Nanobody substitutions against an S24 family peptidase

The target is an S24 family peptidase from Glutamicibacter sp., possibly just one domain of it: LIVDRSIQPRDGHVVIAVIDGEMTVKRLSTSPTGVVLKAENPDYPDLHVAELSDFRVWGVATTCLHHLN

The starting nanobody, numbered sequentially like the target: QVQLVESGGGLVQPGGSLRLSCAASGSISSLNIRGWYRQAPGKQRELVAHINSNGGTYYADSVKGRFTISRDNAKNTVYLQMNSLKPEDTAVYYCNERGFRYDSSSRSWDWGKPSWGQGTQVTVSS

Here is the predicted structure of the unmutated complex.
Amino acid sequence: LIVDRSIQPRDGHVVIAVIDGEMTVKRLSTSPTGVVLKAENPDYPDLHVAELSDFRVWGVATTCLHHLN
Amino acid sequence: QVQLVESGGGLVQPGGSLRLSCAASGSISSLNIRGWYRQAPGKQRELVAHINSNGGTYYADSVKGRFTISRDNAKNTVYLQMNSLKPEDTAVYYCNERGFRYDSSSRSWDWGKPSWGQGTQVTVSS
């Protein structure tokens, strides 16, 4: 995963999110009521940004390295 | 910083219409949520409508079918068309904006607090 820290986060970007001090990879998605962070695993619930106490984007993913094994 | 200026409020009779405008200036991120809220005297500020940067909309149940939010990206302006106005719509109407802002101290993009306008009074009375 190659990350560009100079890109402003936009709808649909995969980002390195910082939530309560912990880094995690999420996709930004827009709903009419706010911003949602989506996990790749559908078993995990969407996180609604309005409900988070501390949310920042550290960087935007620009390249995904395929798993070779 | 984003600065927001509301206009278009006033006194109108029940059943009448008003169109509110919210002009934004400053550094507006491409991913943003623009909204209208209202606050009547002695009551909590309540959501009226949101519009996202992709054009998706949301309305409070109390205004569905009567109010329409829209945006003109070329003018950085959001509108609230208010039809079939009722006395209970009387309030100060505020627009807001929320988006990412770069924070040099954390070296990250902060989904910070909303920017708010100063409000425009809407009064619905005979």

Every structure and every statement about binding here comes from computation, not from experiment.

We begin in the binder's CDR3 with W109Q, and computationally this mutant compares very unfavorably with the starting design, our reference. The tryptophan lies against target I7, Q8 and P9, hydrogen-bonds to the backbone of I7, and pairs its own backbone with V57. With glutamine, the model cannot place the binder reliably, so we have no new contacts to inspect. We can infer that a small, flexible amide covers this stretch poorly.

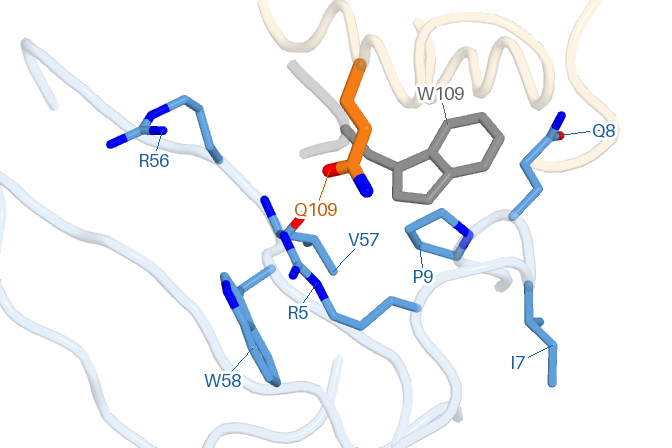
W109Q, laid onto the earlier pose, near target I7, Q8, P9 and V57, with the old side chain gray, the new one orange and target residues blue. These views use one predicted model apiece and draw its polar contacts as dashes; some don't hold up in repeat predictions, and the text doesn't count them.

Next door we try D110V, and predicted affinity goes up. The aspartate only grazes target F55 and R56, and the valine only grazes R56, so the contacts do not explain the gain. Valine favors an extended backbone, which might steady this part of CDR3. We keep it, and this mutant becomes the reference.

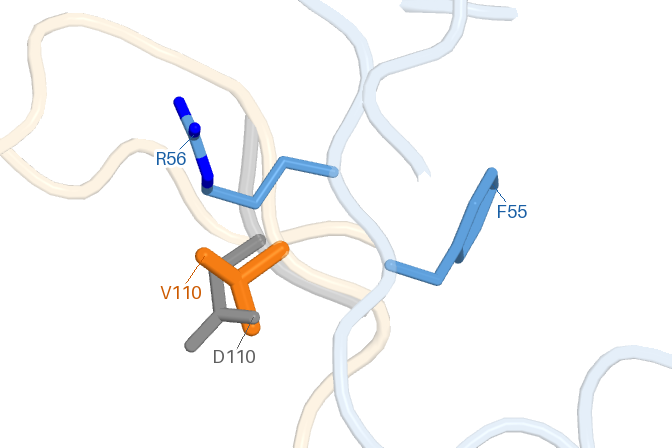
D110V beside target F55 and R56.

Following F100M, also in CDR3, the binder is expected to hold the target less tightly. Phenylalanine sits among target P9, L28, F55 and V57, while methionine reaches only F55 and V57. Binder N52 gains a hydrogen bond to target T30, but binder W109 loses its bond to I7. Methionine is hydrophobic too, so the patch probably wants the breadth of a ring. Phenylalanine stays.

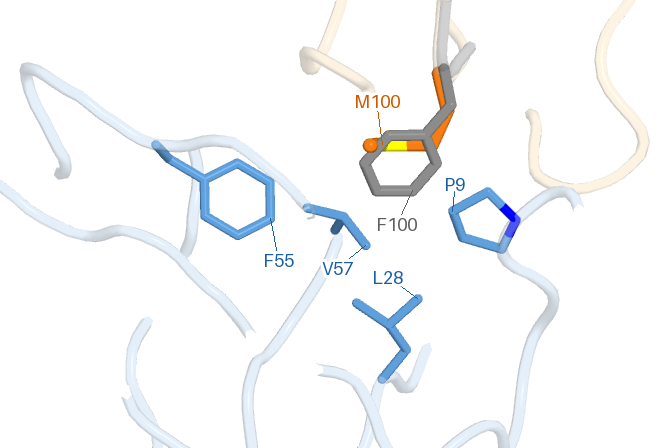
F100M among target P9, L28, F55 and V57.

The short version for S106T: likely no change in binding. Serine and threonine both just brush target R5 and R56 from this CDR3 position, and the extra methyl group seems to find nothing to do. We leave the serine.

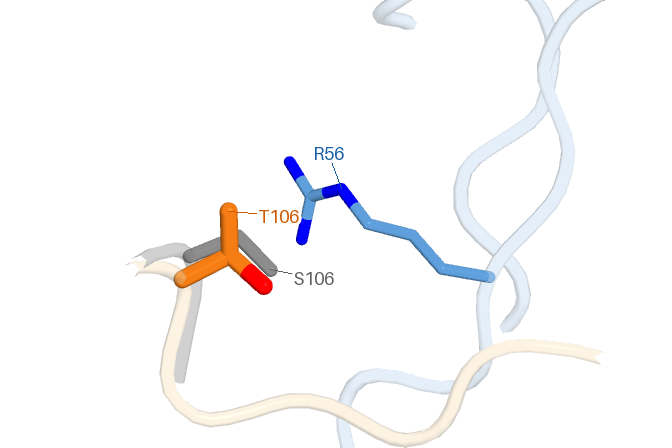
S106T near target R56.

Moving to CDR1, it would seem that L31Q leaves predicted affinity about where it was. Leucine rests against target R10 and D11, whereas glutamine rests against Q8 and hydrogen-bonds to R10. The whole binder shifts, so that its S29 and N32 now bond to target Q8 while its S30 lets go of Q8 and R10. These exchanges apparently cancel, and the reference stands.

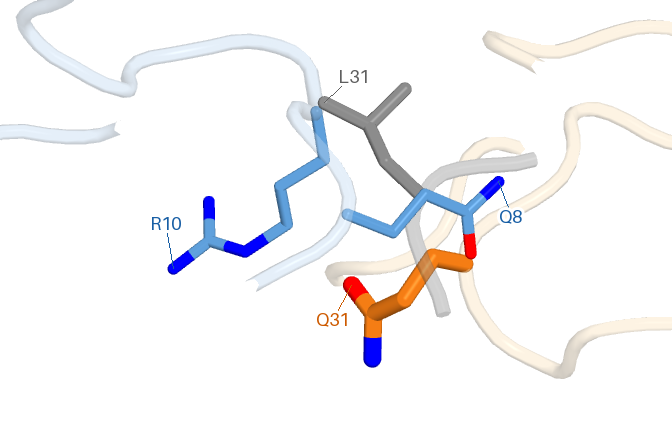
L31Q with target Q8 and R10, the old binder laid onto the new pose.

At the same position, the mutant carrying L31F compares favorably with the reference in the computation. Phenylalanine keeps leucine's contacts with target R10 and D11 and extends to L28, S29, T30 and V35. The larger ring plausibly fills space that neither leucine nor glutamine covers. Farther away, binder R98 gains a hydrogen bond to the backbone of target E51, and binder D103 forms a salt bridge with target R56, although binder W111 leaves target V49. We carry L31F forward.

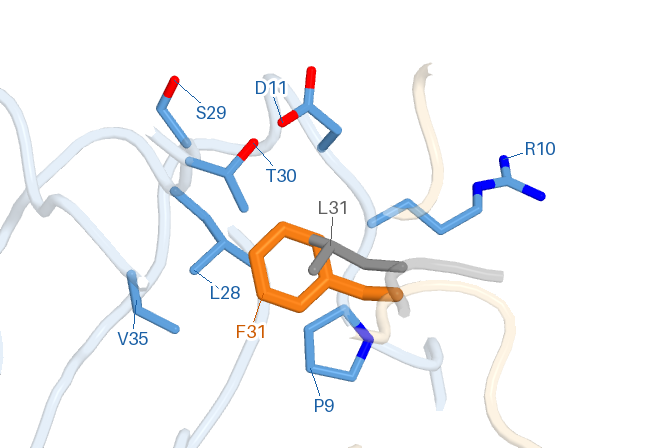
L31F with target R10, D11, L28, S29, T30 and V35.

Now we combine H50T and G56E in CDR2 with S108T in CDR3, and predicted affinity rises. Histidine 50 hardly meets target P32, but threonine hydrogen-bonds to its backbone. Glutamate 56 skims target T30, S31 and P32, where glycine had no lasting contact. Threonine 108 retains serine's hydrogen bond to target R56 and also nestles against R56 and W58. Both threonines offer a hydroxyl along with a little nonpolar bulk, but we cannot divide the credit among substitutions made together. All three enter the reference.

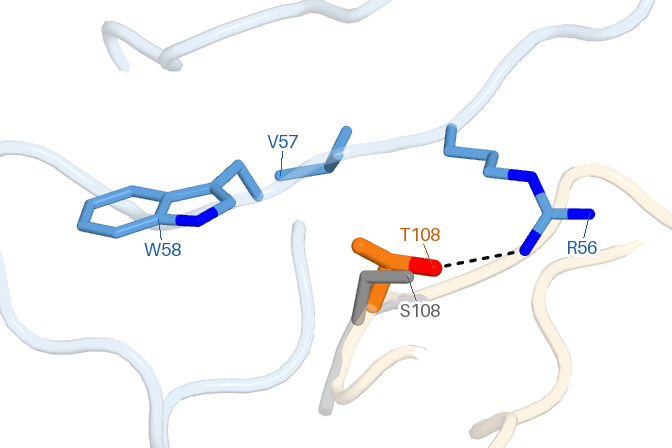
S108T beside target R56, V57 and W58.

With S30V in CDR1, the binder should, by prediction, bind about as tightly as the reference. The serine is now only loosely near target Q8 and R10. Valine leans on R10 and makes a backbone hydrogen bond to Q8, but binder F31 loses target R10 and binder W109 stops resting against target I7. Contact seems to be redistributed without a net gain, so we keep serine.

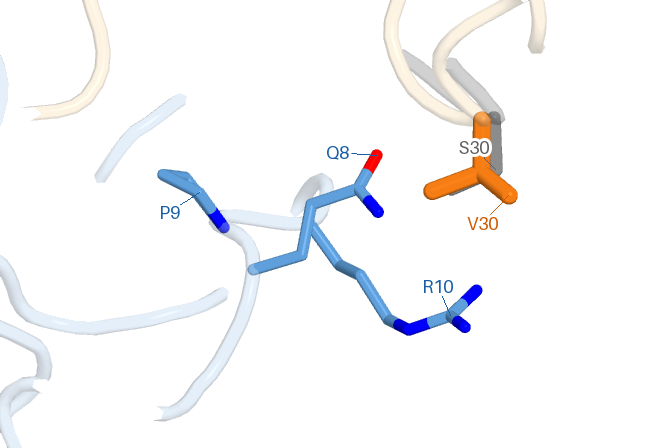
S30V near target Q8, P9 and R10.

For T50I in CDR2, the short version is likely much worse binding. Isoleucine is branched like threonine but has no hydroxyl, and the hydrogen bond to the backbone of target P32 gives way to simple contact with T33. Binder F31, I33 and N52 each lose a contact along this target loop as well. The earlier histidine also lacked that bond, so the cost may come partly from a bulkier nonpolar group unsettling its neighbors. Threonine remains.

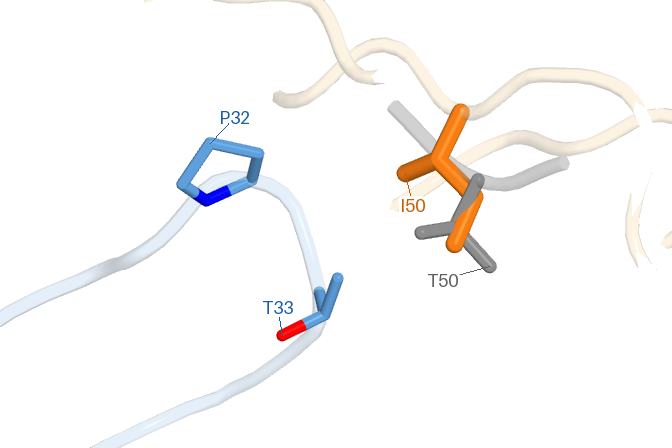
T50I beside target P32 and T33.

R98S, near the beginning of CDR3, appears to leave modelled affinity lower. The long arginine reaches the backbone of target E51 with a hydrogen bond, while serine makes no persistent contact at all. Binder W111 also loses its backbone pairing with target F55, and a few new contacts elsewhere do not compensate. Arginine may help hold CDR3 in position, and we retain it.

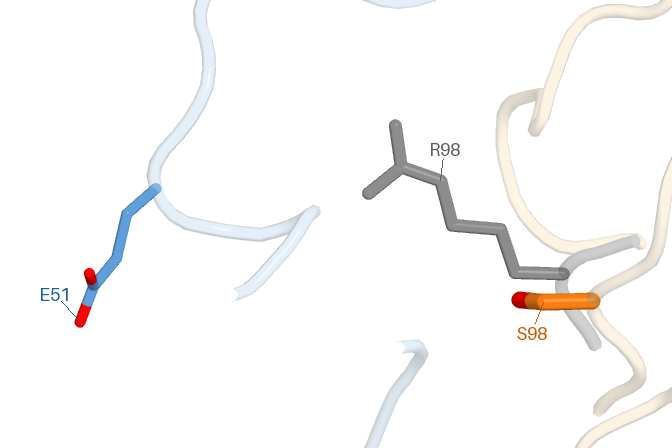
R98S near target E51.

Computationally, T108P in CDR3 compares very poorly with the reference. Proline still touches target W58 and picks up R5, but it loses the hydrogen bond to R56 that both serine and threonine provide. Binder R107 rearranges too, giving up its backbone bond to target R5 and lying against V18, R56 and W58. Proline has no hydroxyl or backbone NH and restricts the chain, any of which could matter here. We discard it.

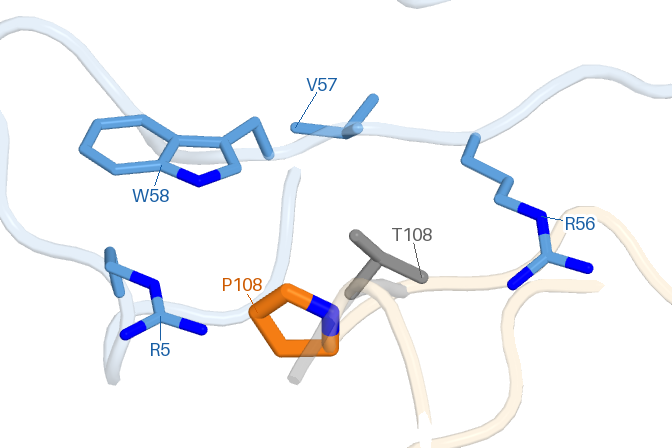
T108P with target R5, R56, V57 and W58.

Predicted affinity for the neighboring R107K stays about the same. Arginine places its positive charge close to target R5, and lysine avoids that close approach, seemingly without benefit. Both make the backbone hydrogen bond to R5, which suggests that the main chain does the useful work here. The reference is unchanged.

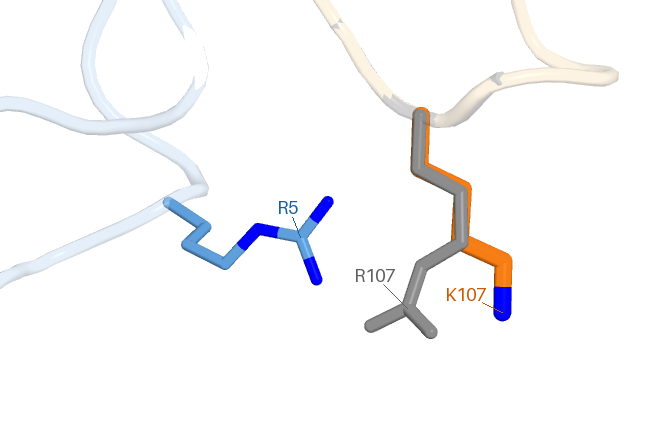
R107K beside target R5.

Following F31L in CDR1 together with R107N and W109Y in CDR3, the binder is predicted to bind less tightly. Leucine 31 keeps target R10, D11, L28 and T30 but loses S29 and V35. Asparagine 107 preserves the backbone bond to target R5. Tyrosine 109 holds on to target Q8, P9 and V57 but loses I7. Reversing L31F is a reasonable suspect, given its earlier gain, although this mutant cannot isolate a cause. We adopt none of them.

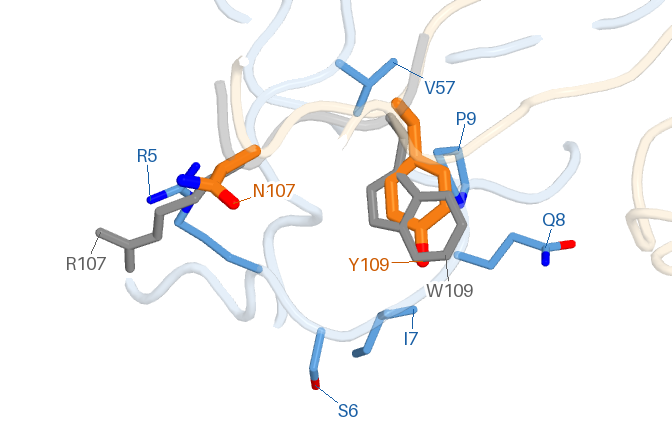
W109Y and R107N with target R5, S6, I7, Q8, P9 and V57.

Then we make F31R, T50I and F100V, one in each CDR, and the short version is likely far weaker binding. The model finds no dependable arrangement for this complex. The substitutions remove the rings that cover target L28 and its surroundings, along with the hydroxyl that bonds to P32. Arginine 31 might also be repelled by target R10. But T50I is very costly on its own, so we cannot say what the others add. We stay with the reference.

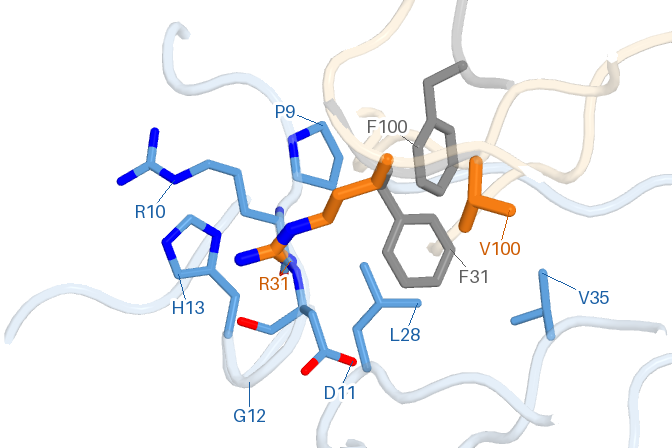
F31R and F100V, laid onto the earlier pose, near target P9, R10, D11, L28 and V35.

It would seem that F100D in CDR3 leaves computed affinity lower. Aspartate hydrogen-bonds to target Q8 and abandons P9, L28, F55 and V57, while binder N52 loses its bond to the backbone of target S31. A short, charged side chain is a poor match for that nonpolar patch. Together with the methionine result, this argues for broad hydrophobic coverage, and we keep phenylalanine.

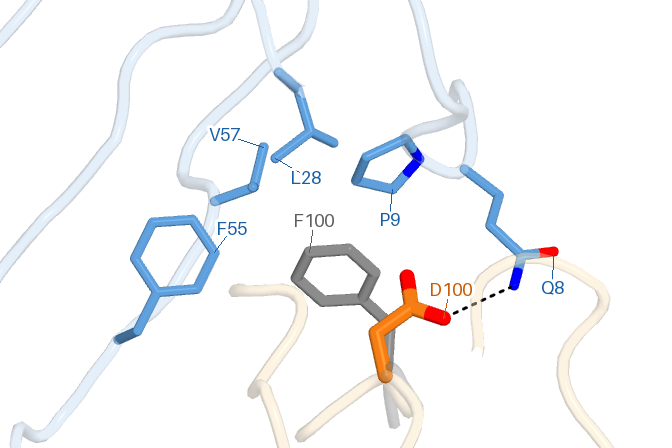
F100D with target Q8, P9, L28, F55 and V57.

The mutant carrying W109Y alone binds comparably to the reference in the model. Here tyrosine lies against target I7, Q8 and P9, keeps the backbone pairing with V57, and hydrogen-bonds to the backbone of S6 in place of I7. Set beside glutamine, it suggests that this CDR3 position needs an aromatic ring and accepts either of these. It also points toward F31L or R107N in the earlier combination, though the effects need not be additive. Tryptophan stays.

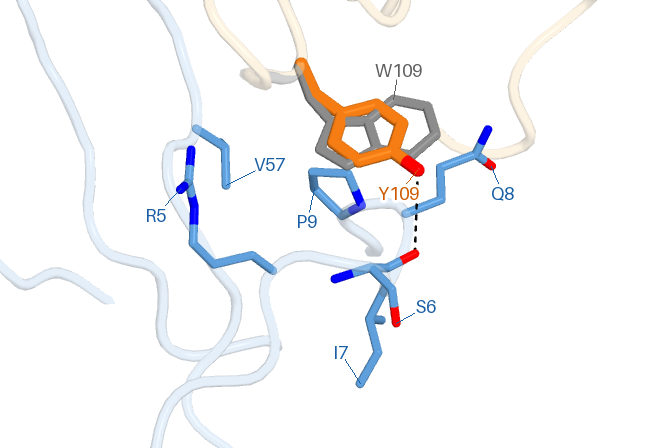
W109Y with target S6, I7, Q8, P9 and V57.

For I33P in CDR1, predicted affinity drops sharply. Isoleucine rests against target T33 and G34, but proline meets T30, S31 and P32, and the binder sits differently on the target. Binder F31 loses target D11, L28 and S29, despite new backbone-mediated hydrogen bonds from CDR3. Proline probably reshapes CDR1 and draws that ring out of place. We keep isoleucine.

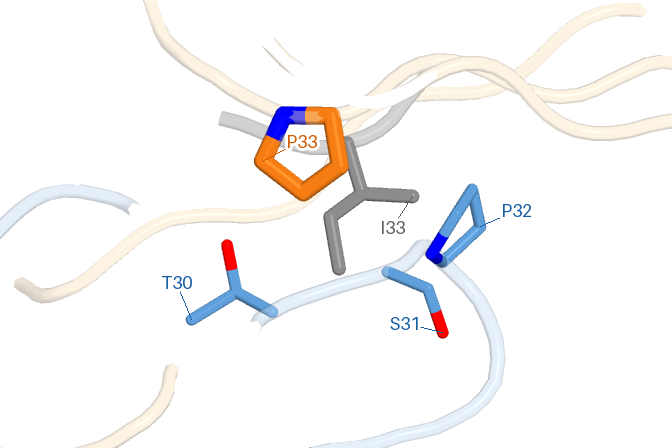
I33P with target T30, S31 and P32, the old binder laid onto the new pose.

Following N54K in CDR2, the binder is expected to bind about as tightly as the reference. Asparagine hydrogen-bonds to target D11, while lysine lies against D11 and T30. You might anticipate a salt bridge with the aspartate, but none appears, and the exchange looks even. Asparagine remains.

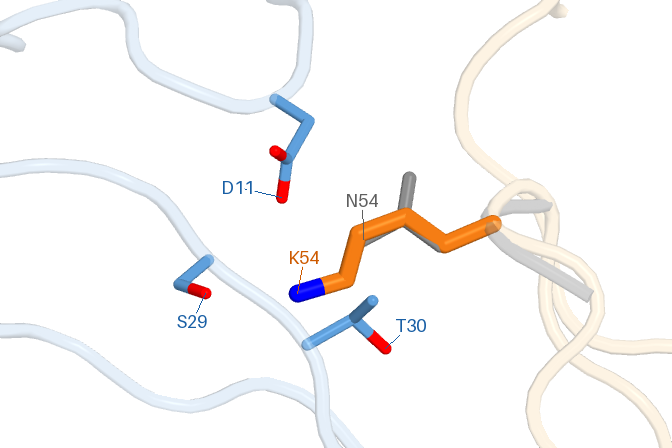
N54K near target D11, S29 and T30.

Our best design therefore carries L31F, H50T, G56E, S108T and D110V. It is predicted to bind far better than the starting nanobody, with a confidently modelled interface.

Its sequence is: QVQLVESGGGLVQPGGSLRLSCAASGSISSFNIRGWYRQAPGKQRELVATINSNGETYYADSVKGRFTISRDNAKNTVYLQMNSLKPEDTAVYYCNERGFRYDSSSRTWVWGKPSWGQGTQVTVSS

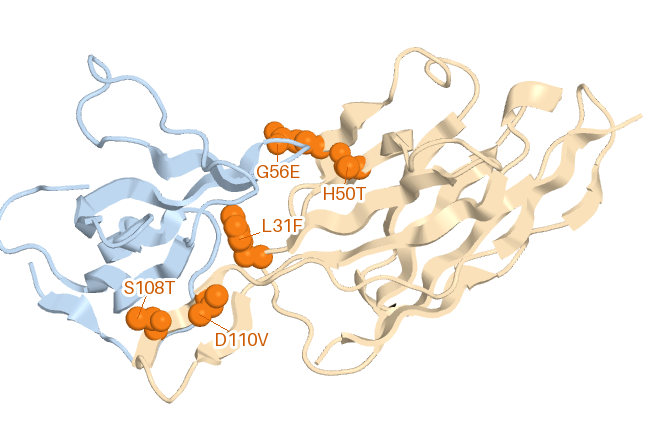
The final complex, with the target pale blue, the binder pale orange and the side chains that differ from the start shown as orange spheres.

So what does this target want? The predictions favor aromatic rings at three binder positions: phenylalanine 31 spanning target R10, D11, L28 and V35, phenylalanine 100 covering target P9, L28, F55 and V57, and tryptophan or tyrosine 109 along target I7 to P9. Binder W109 and W111 also pair their backbones with the target strand at V57 and F55, though W111 itself goes untested.

Around those rings, the predictions favor threonine at binder positions 50 and 108, hydrogen-bonding to the target's P32 backbone and to R56. They also favor binder R98 reaching target E51, isoleucine 33 against target T33 and G34, and valine over aspartate at 110. Binder positions 30, 54, 106 and 107 accept the single substitutions tried without a clear gain.

The largest predicted losses from single substitutions come with glutamine at binder position 109, isoleucine at 50, and proline at 33 or 108. Methionine or aspartate at 100 and serine at 98 are also best avoided. On these predictions, a binder should keep its rings seated on the target and preserve the hydrogen bonds and loop shapes that surround them.